The target is a DUF4286 family protein from Bacteroides sp., possibly just one domain of it.

Target sequence: MMTIFNTTFFFAEAIAEKLRAELRTHWLKASTSLGVLPPLVLRMDAEEGVCRLAIQTYLQSPVEAERFEQEIASVLISYLTSMFGPEQFTAFSTIMEETEL

Starting minibinder sequence: NRKERRIGKILAGMALVIRVLREFQRRHGGRRRFSAALQAELTAEVEAELREFLEEKAAQEEDMTEEELEEEIEEIIPILLDFLQWHIRQMQ

All structures and binding changes here are computed predictions, not laboratory measurements.

The first design puts lysine in place of Arg6, a residue in the binder's first helix that forms a salt bridge with target Glu48. Swap in lysine and the predicted result is a weaker binder. Lys6 only grazes Glu48, and binder Met14 loses target Val50. The charge is unchanged, so arginine's reach and broad charged tip probably matter.

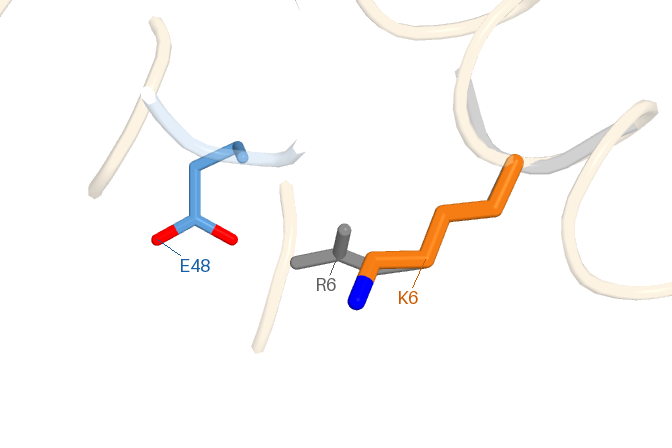
Lysine in place of Arg6 near Glu48, with the old side chain gray, the new one orange and target residues blue. Only one of the repeated predictions is pictured each time, with dashes for its possible hydrogen bonds; the text counts only contacts that most of the models share.

Next comes leucine in place of Gln90, which brushes target Thr94 from the third helix. Under this substitution, predicted binding is worse. Leucine brushes Thr94 too, so the contacts do not explain the loss.

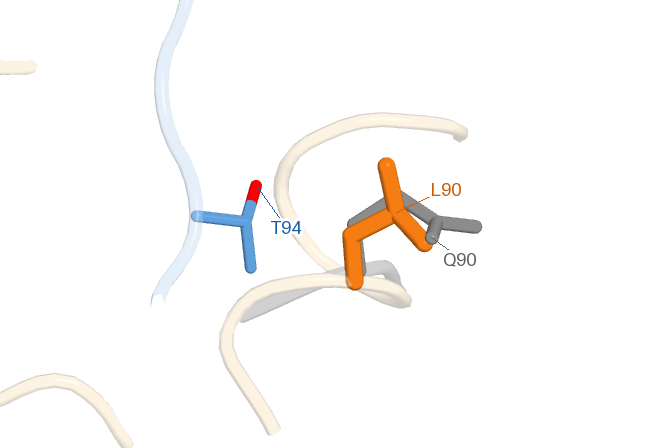
Leucine in place of Gln90, near target Thr94.

Isoleucine goes in place of Ala12, a first-helix residue that rests against target loop residues Pro86 and Glu87 and makes a backbone-to-backbone hydrogen bond with Pro86. With isoleucine, the modelled binder appears to bind less tightly. The packing survives but the hydrogen bond goes, perhaps because the bulkier side chain holds the backbones apart.

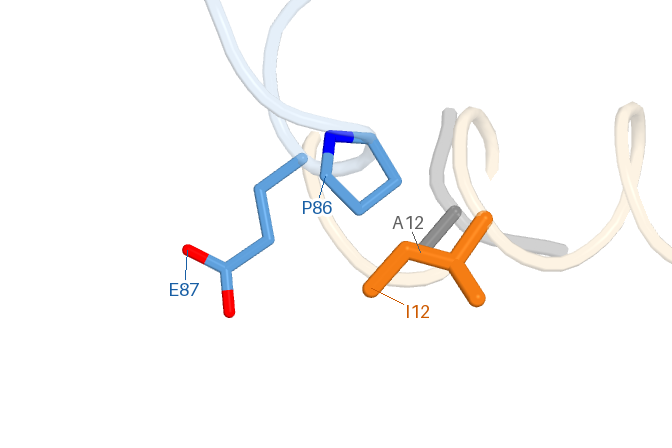
Isoleucine in place of Ala12, beside target Pro86 and Glu87.

One residue earlier, isoleucine goes in place of Leu11, which nestles among target Phe10, Phe11, Ala12, Val50, Glu87 and Gln88. Swap it in and the binder is predicted to end up stronger. Ile11 trades Phe10 for Phe89, while binder Ile10 gains Val50 and binder Ala12 stops packing against Pro86. Branching nearer the backbone seems to suit this hollow between strand and loops. This design becomes the running best.

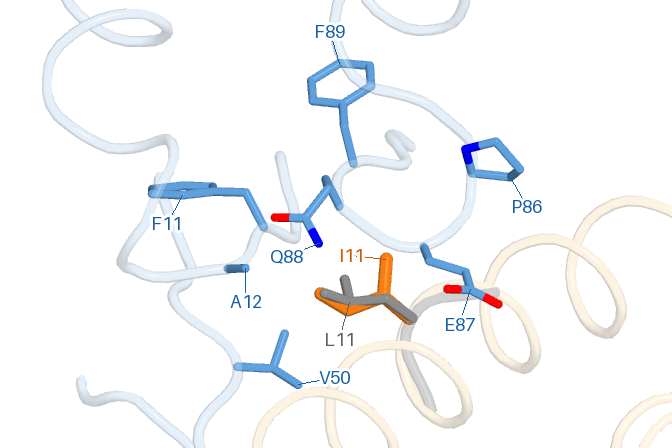
Isoleucine in place of Leu11, among target Phe11, Ala12, Val50 and Pro86 through Phe89.

The next design pairs leucine in place of Ile7, which lies against target Gly49, with serine in place of second-helix Lys57, which forms a salt bridge with target Glu87. Under these substitutions, predicted binding is far worse. The binder has no reliable placement. Serine cannot keep the salt bridge and leucine may fit differently, but their effects cannot be separated.

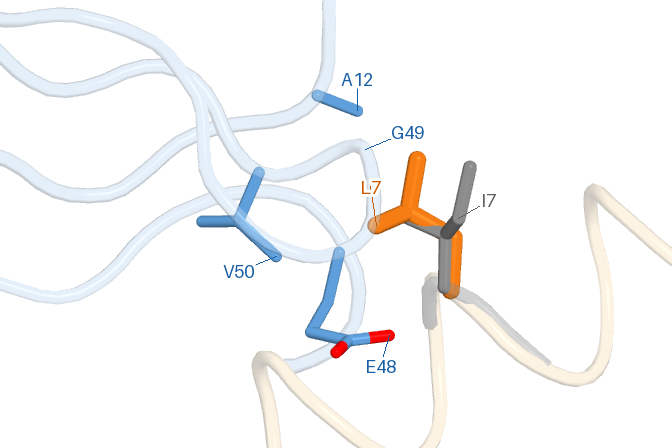
Leucine in place of Ile7, overlaid on the earlier design's pose, with target Ala12, Glu48, Gly49 and Val50.

Glutamine goes in place of Ala15, which lightly touches target Thr90 from the first helix. With glutamine, the modelled binder appears to bind much less tightly. Gln15 presses against Pro86 and Thr90. The added contact may amount to crowding, or to burying a polar group without a partner.

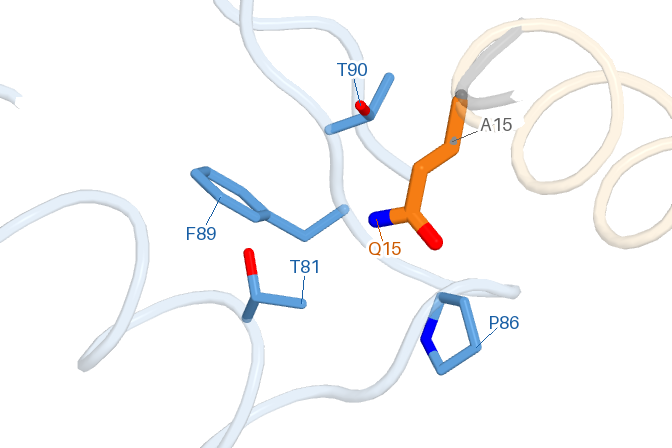
Glutamine in place of Ala15, with target Thr81, Pro86, Phe89 and Thr90.

Phenylalanine goes in place of binder Ala12, which hydrogen-bonds to the target's Pro86 backbone and rests on Glu87. Swap in the ring and the prediction is a far weaker binder. No dependable pose emerges. As with isoleucine here, there is probably too little room beside the loop.

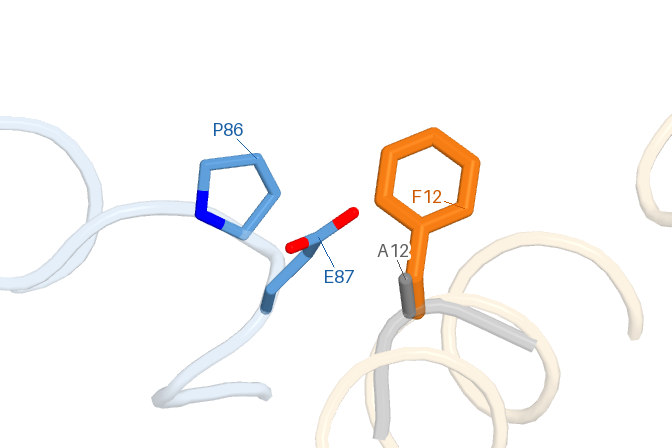
Phenylalanine in place of Ala12, beside target Pro86 and Glu87.

Another design combines tyrosine in place of second-helix Phe53, which has no consistent target contact, and asparagine in place of third-helix His87, which lies against target Phe92. Under this pair, predicted binding is better. Tyr53 hydrogen-bonds to target Glu87, and Asn87 stays on Phe92. Binder Trp86 now meets Phe10, Met91 meets Phe92, and Gln90 makes a hydrogen bond with Thr94 involving the backbone. The third helix may be settling closer to the target's strands, though neither substitution can be credited alone. Both enter the running best.

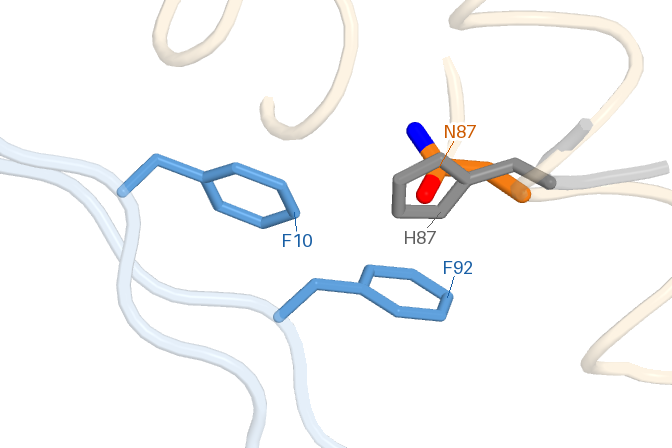
Asparagine in place of His87, with target Phe10 and Phe92.

Histidine then goes in place of the new Tyr53, the hydrogen-bond partner of target Glu87. With histidine, the modelled binder appears to bind more tightly. His53 has no lasting target contact, so tyrosine's bond was apparently dispensable, and the contacts leave the gain unexplained. His53 joins Ile11 and Asn87 in the running best.

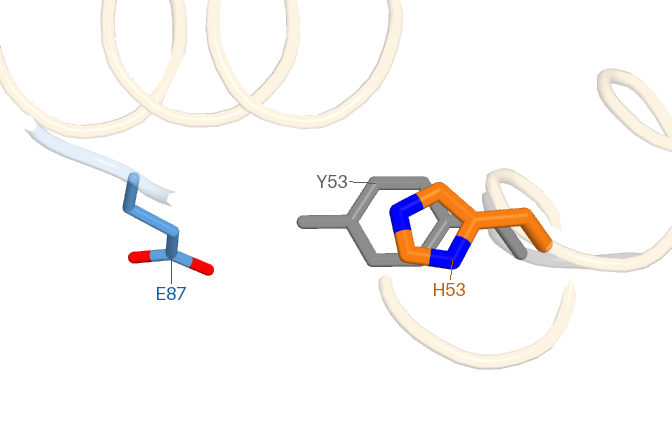
Histidine in place of Tyr53, near target Glu87.

Methionine goes in place of Ile11, which sits among target Phe11, Ala12, Val50, Glu87, Gln88 and Phe89. Swap in methionine and the binder is expected to be much weaker. Met11 trades target Ala12 for Phe10, binder Ile18 gains Thr90, and binder Gln90 loses its bond to Thr94. A long, flexible side chain may shift the whole binder where compact isoleucine seats it well.

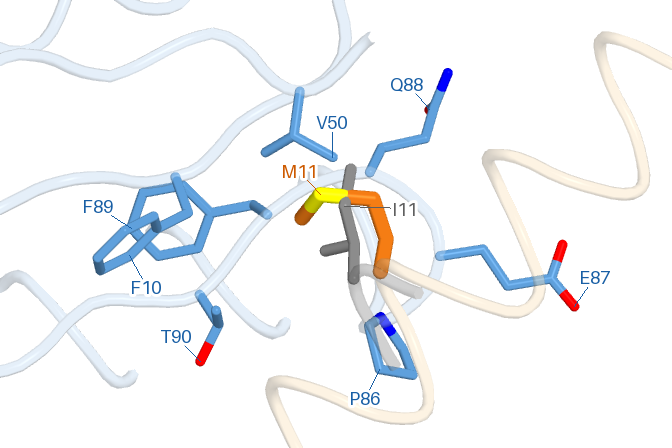
Methionine in place of Ile11, with target Phe10, Val50 and Pro86 through Thr90.

Glycine goes in place of binder Ala12, still bonded to target Pro86 and touching Glu87. Under this substitution, predicted binding is essentially unaffected. Gly12 gives up the Glu87 contact but keeps the backbone bond, suggesting that the position mainly needs to stay small. The running best keeps alanine.

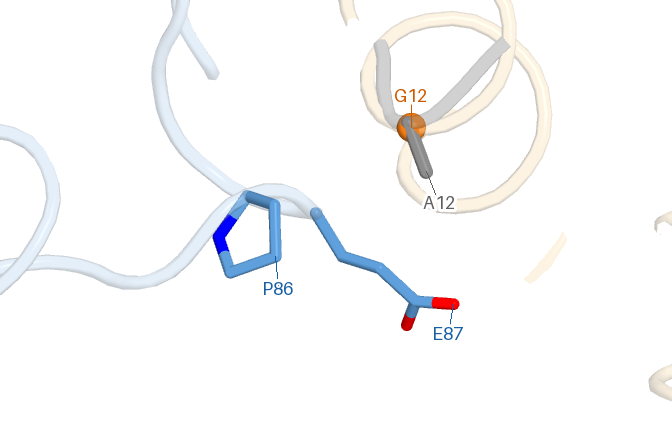
Glycine in place of Ala12, beside target Pro86 and Glu87.

Threonine goes in place of Ile73, a third-helix residue with no regular target contact. With threonine, the modelled binder appears to bind about as tightly. Thr73 also stays clear of the target, which probably explains the indifference. The substitution is not kept.

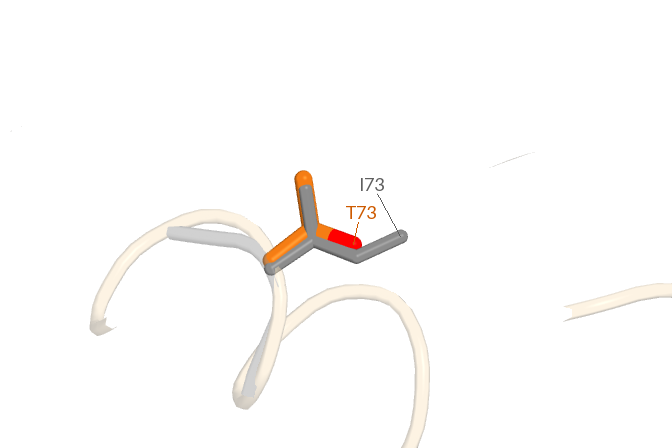
Threonine in place of Ile73, with no target residue close enough to draw.

Arginine goes in place of Ile79, which leans on target Glu48 from the third helix. Swap in arginine and the predicted binder ends up weaker. Arg79 touches Glu47 and forms a salt bridge with Glu48, but binder Glu75 now also sits near Glu48. Repulsion between those acids may outweigh the new bridge, especially as binder Arg6 already offers Glu48 a partner.

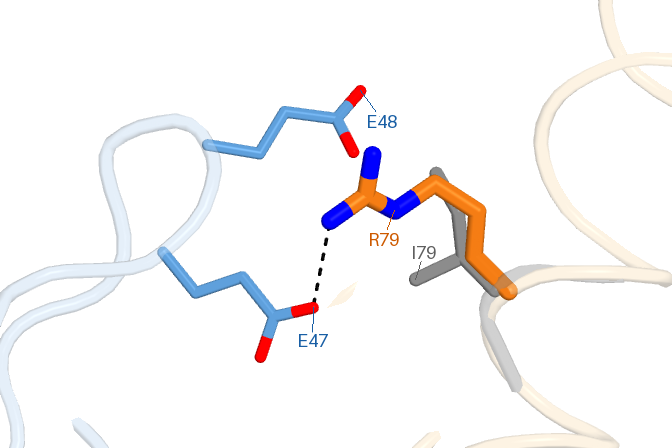
Arginine in place of Ile79, with target Glu47 and Glu48.

Valine goes in place of Ile10, which packs against target Val50 from the first helix. Under this substitution, predicted binding is worse. Valine, one carbon smaller, scarcely reaches Val50, so a useful hydrophobic contact is probably lost.

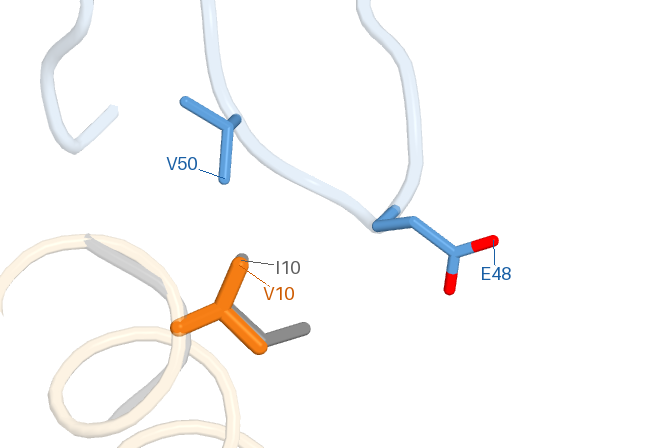
Valine in place of Ile10, with target Glu48 and Val50.

Valine goes in place of third-helix Trp86, which covers target Thr8 and Phe10. With valine, the modelled binder appears to bind about as tightly. Val86 makes no steady contact and binder Gln90 loses its bond to Thr94, so neither interaction seems essential. The running best keeps tryptophan.

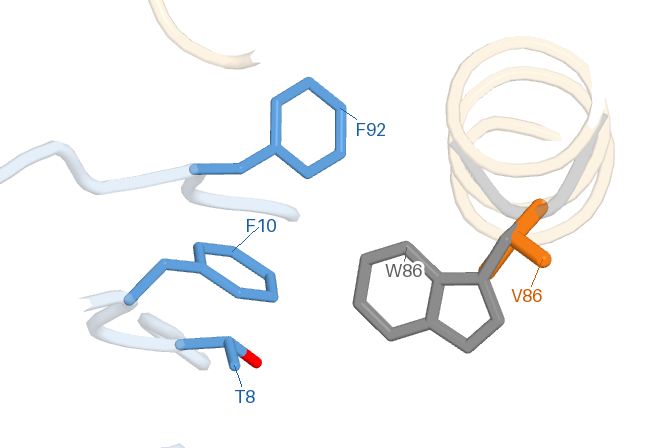
Valine in place of Trp86, with target Thr8, Phe10 and Phe92.

Methionine goes in place of Phe83, another third-helix residue lying against target Phe10. Swap in methionine and the prediction is a weaker binder. Met83 holds no consistent contact, suggesting that a flat, rigid ring suits Phe10 better than a flexible chain.

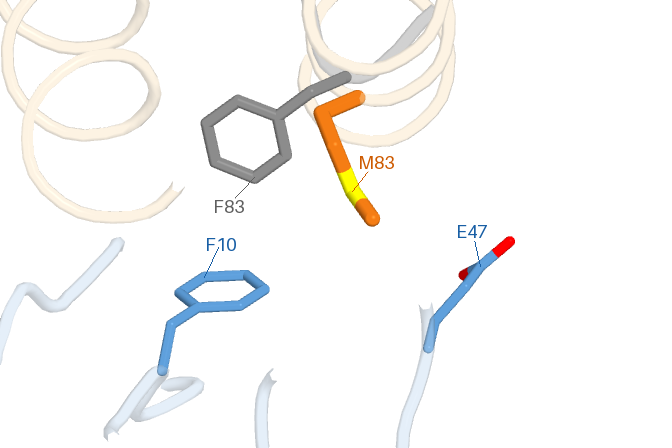
Methionine in place of Phe83, with target Phe10 and Glu47.

Arginine goes in place of Gln90, which hydrogen-bonds with target Thr94. Under this substitution, predicted binding is worse. Arg90 only skims Asn6 and Thr94. The lost bond is a doubtful explanation, since the Val86 design loses it with little effect and leucine does worse here before the bond exists.

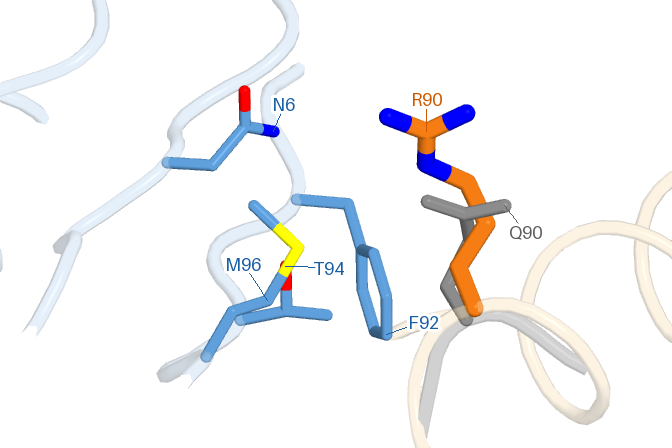
Arginine in place of Gln90, with target Asn6, Phe92, Thr94 and Met96.

The overall best design carries isoleucine in place of Leu11, histidine in place of Phe53 and asparagine in place of His87. It is predicted to bind far better than the starting design, with a confidently modelled interface.

Final sequence: NRKERRIGKIIAGMALVIRVLREFQRRHGGRRRFSAALQAELTAEVEAELREHLEEKAAQEEDMTEEELEEEIEEIIPILLDFLQWNIRQMQ

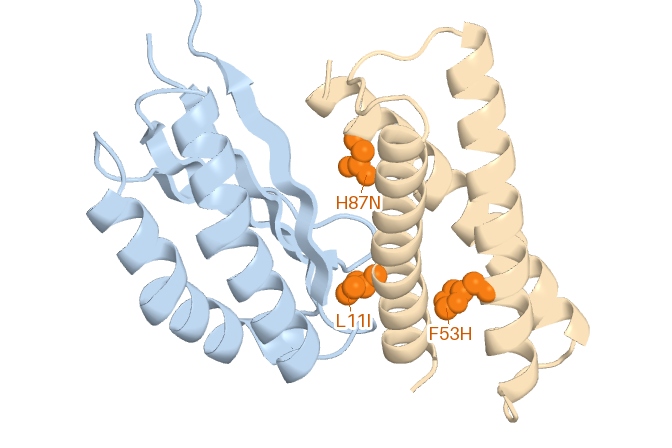
The final complex, with the target pale blue, the binder pale orange and side chains that differ from the start as orange spheres.

Against this target, the predictions favor well-fitted hydrophobic side chains: isoleucine at binder position 11 in the hollow by Phe11, Val50 and Phe89, isoleucine at 10 to reach Val50, and an aromatic ring at 83 against Phe10. Binder Ile18, Leu21, Arg22, Asn87 and Met91 cover target Phe92, though none is tested alone. Positions 12 and 15 should stay small, leaving room for the target's Pro86 loop and its backbone hydrogen bond.

Among polar residues, the predictions favor arginine at 6 for Glu48, glutamine at 90 near Thr94, and histidine over tyrosine at 53. Ile7 and Lys57, the partner of target Glu87, are best retained, although they are only tested together. Positions 73 and 86 tolerate the substitutions tried. The changes to avoid are bulk at 12 or 15, methionine at 11 or 83, and arginine at 79, where a new salt bridge comes with weaker predicted binding.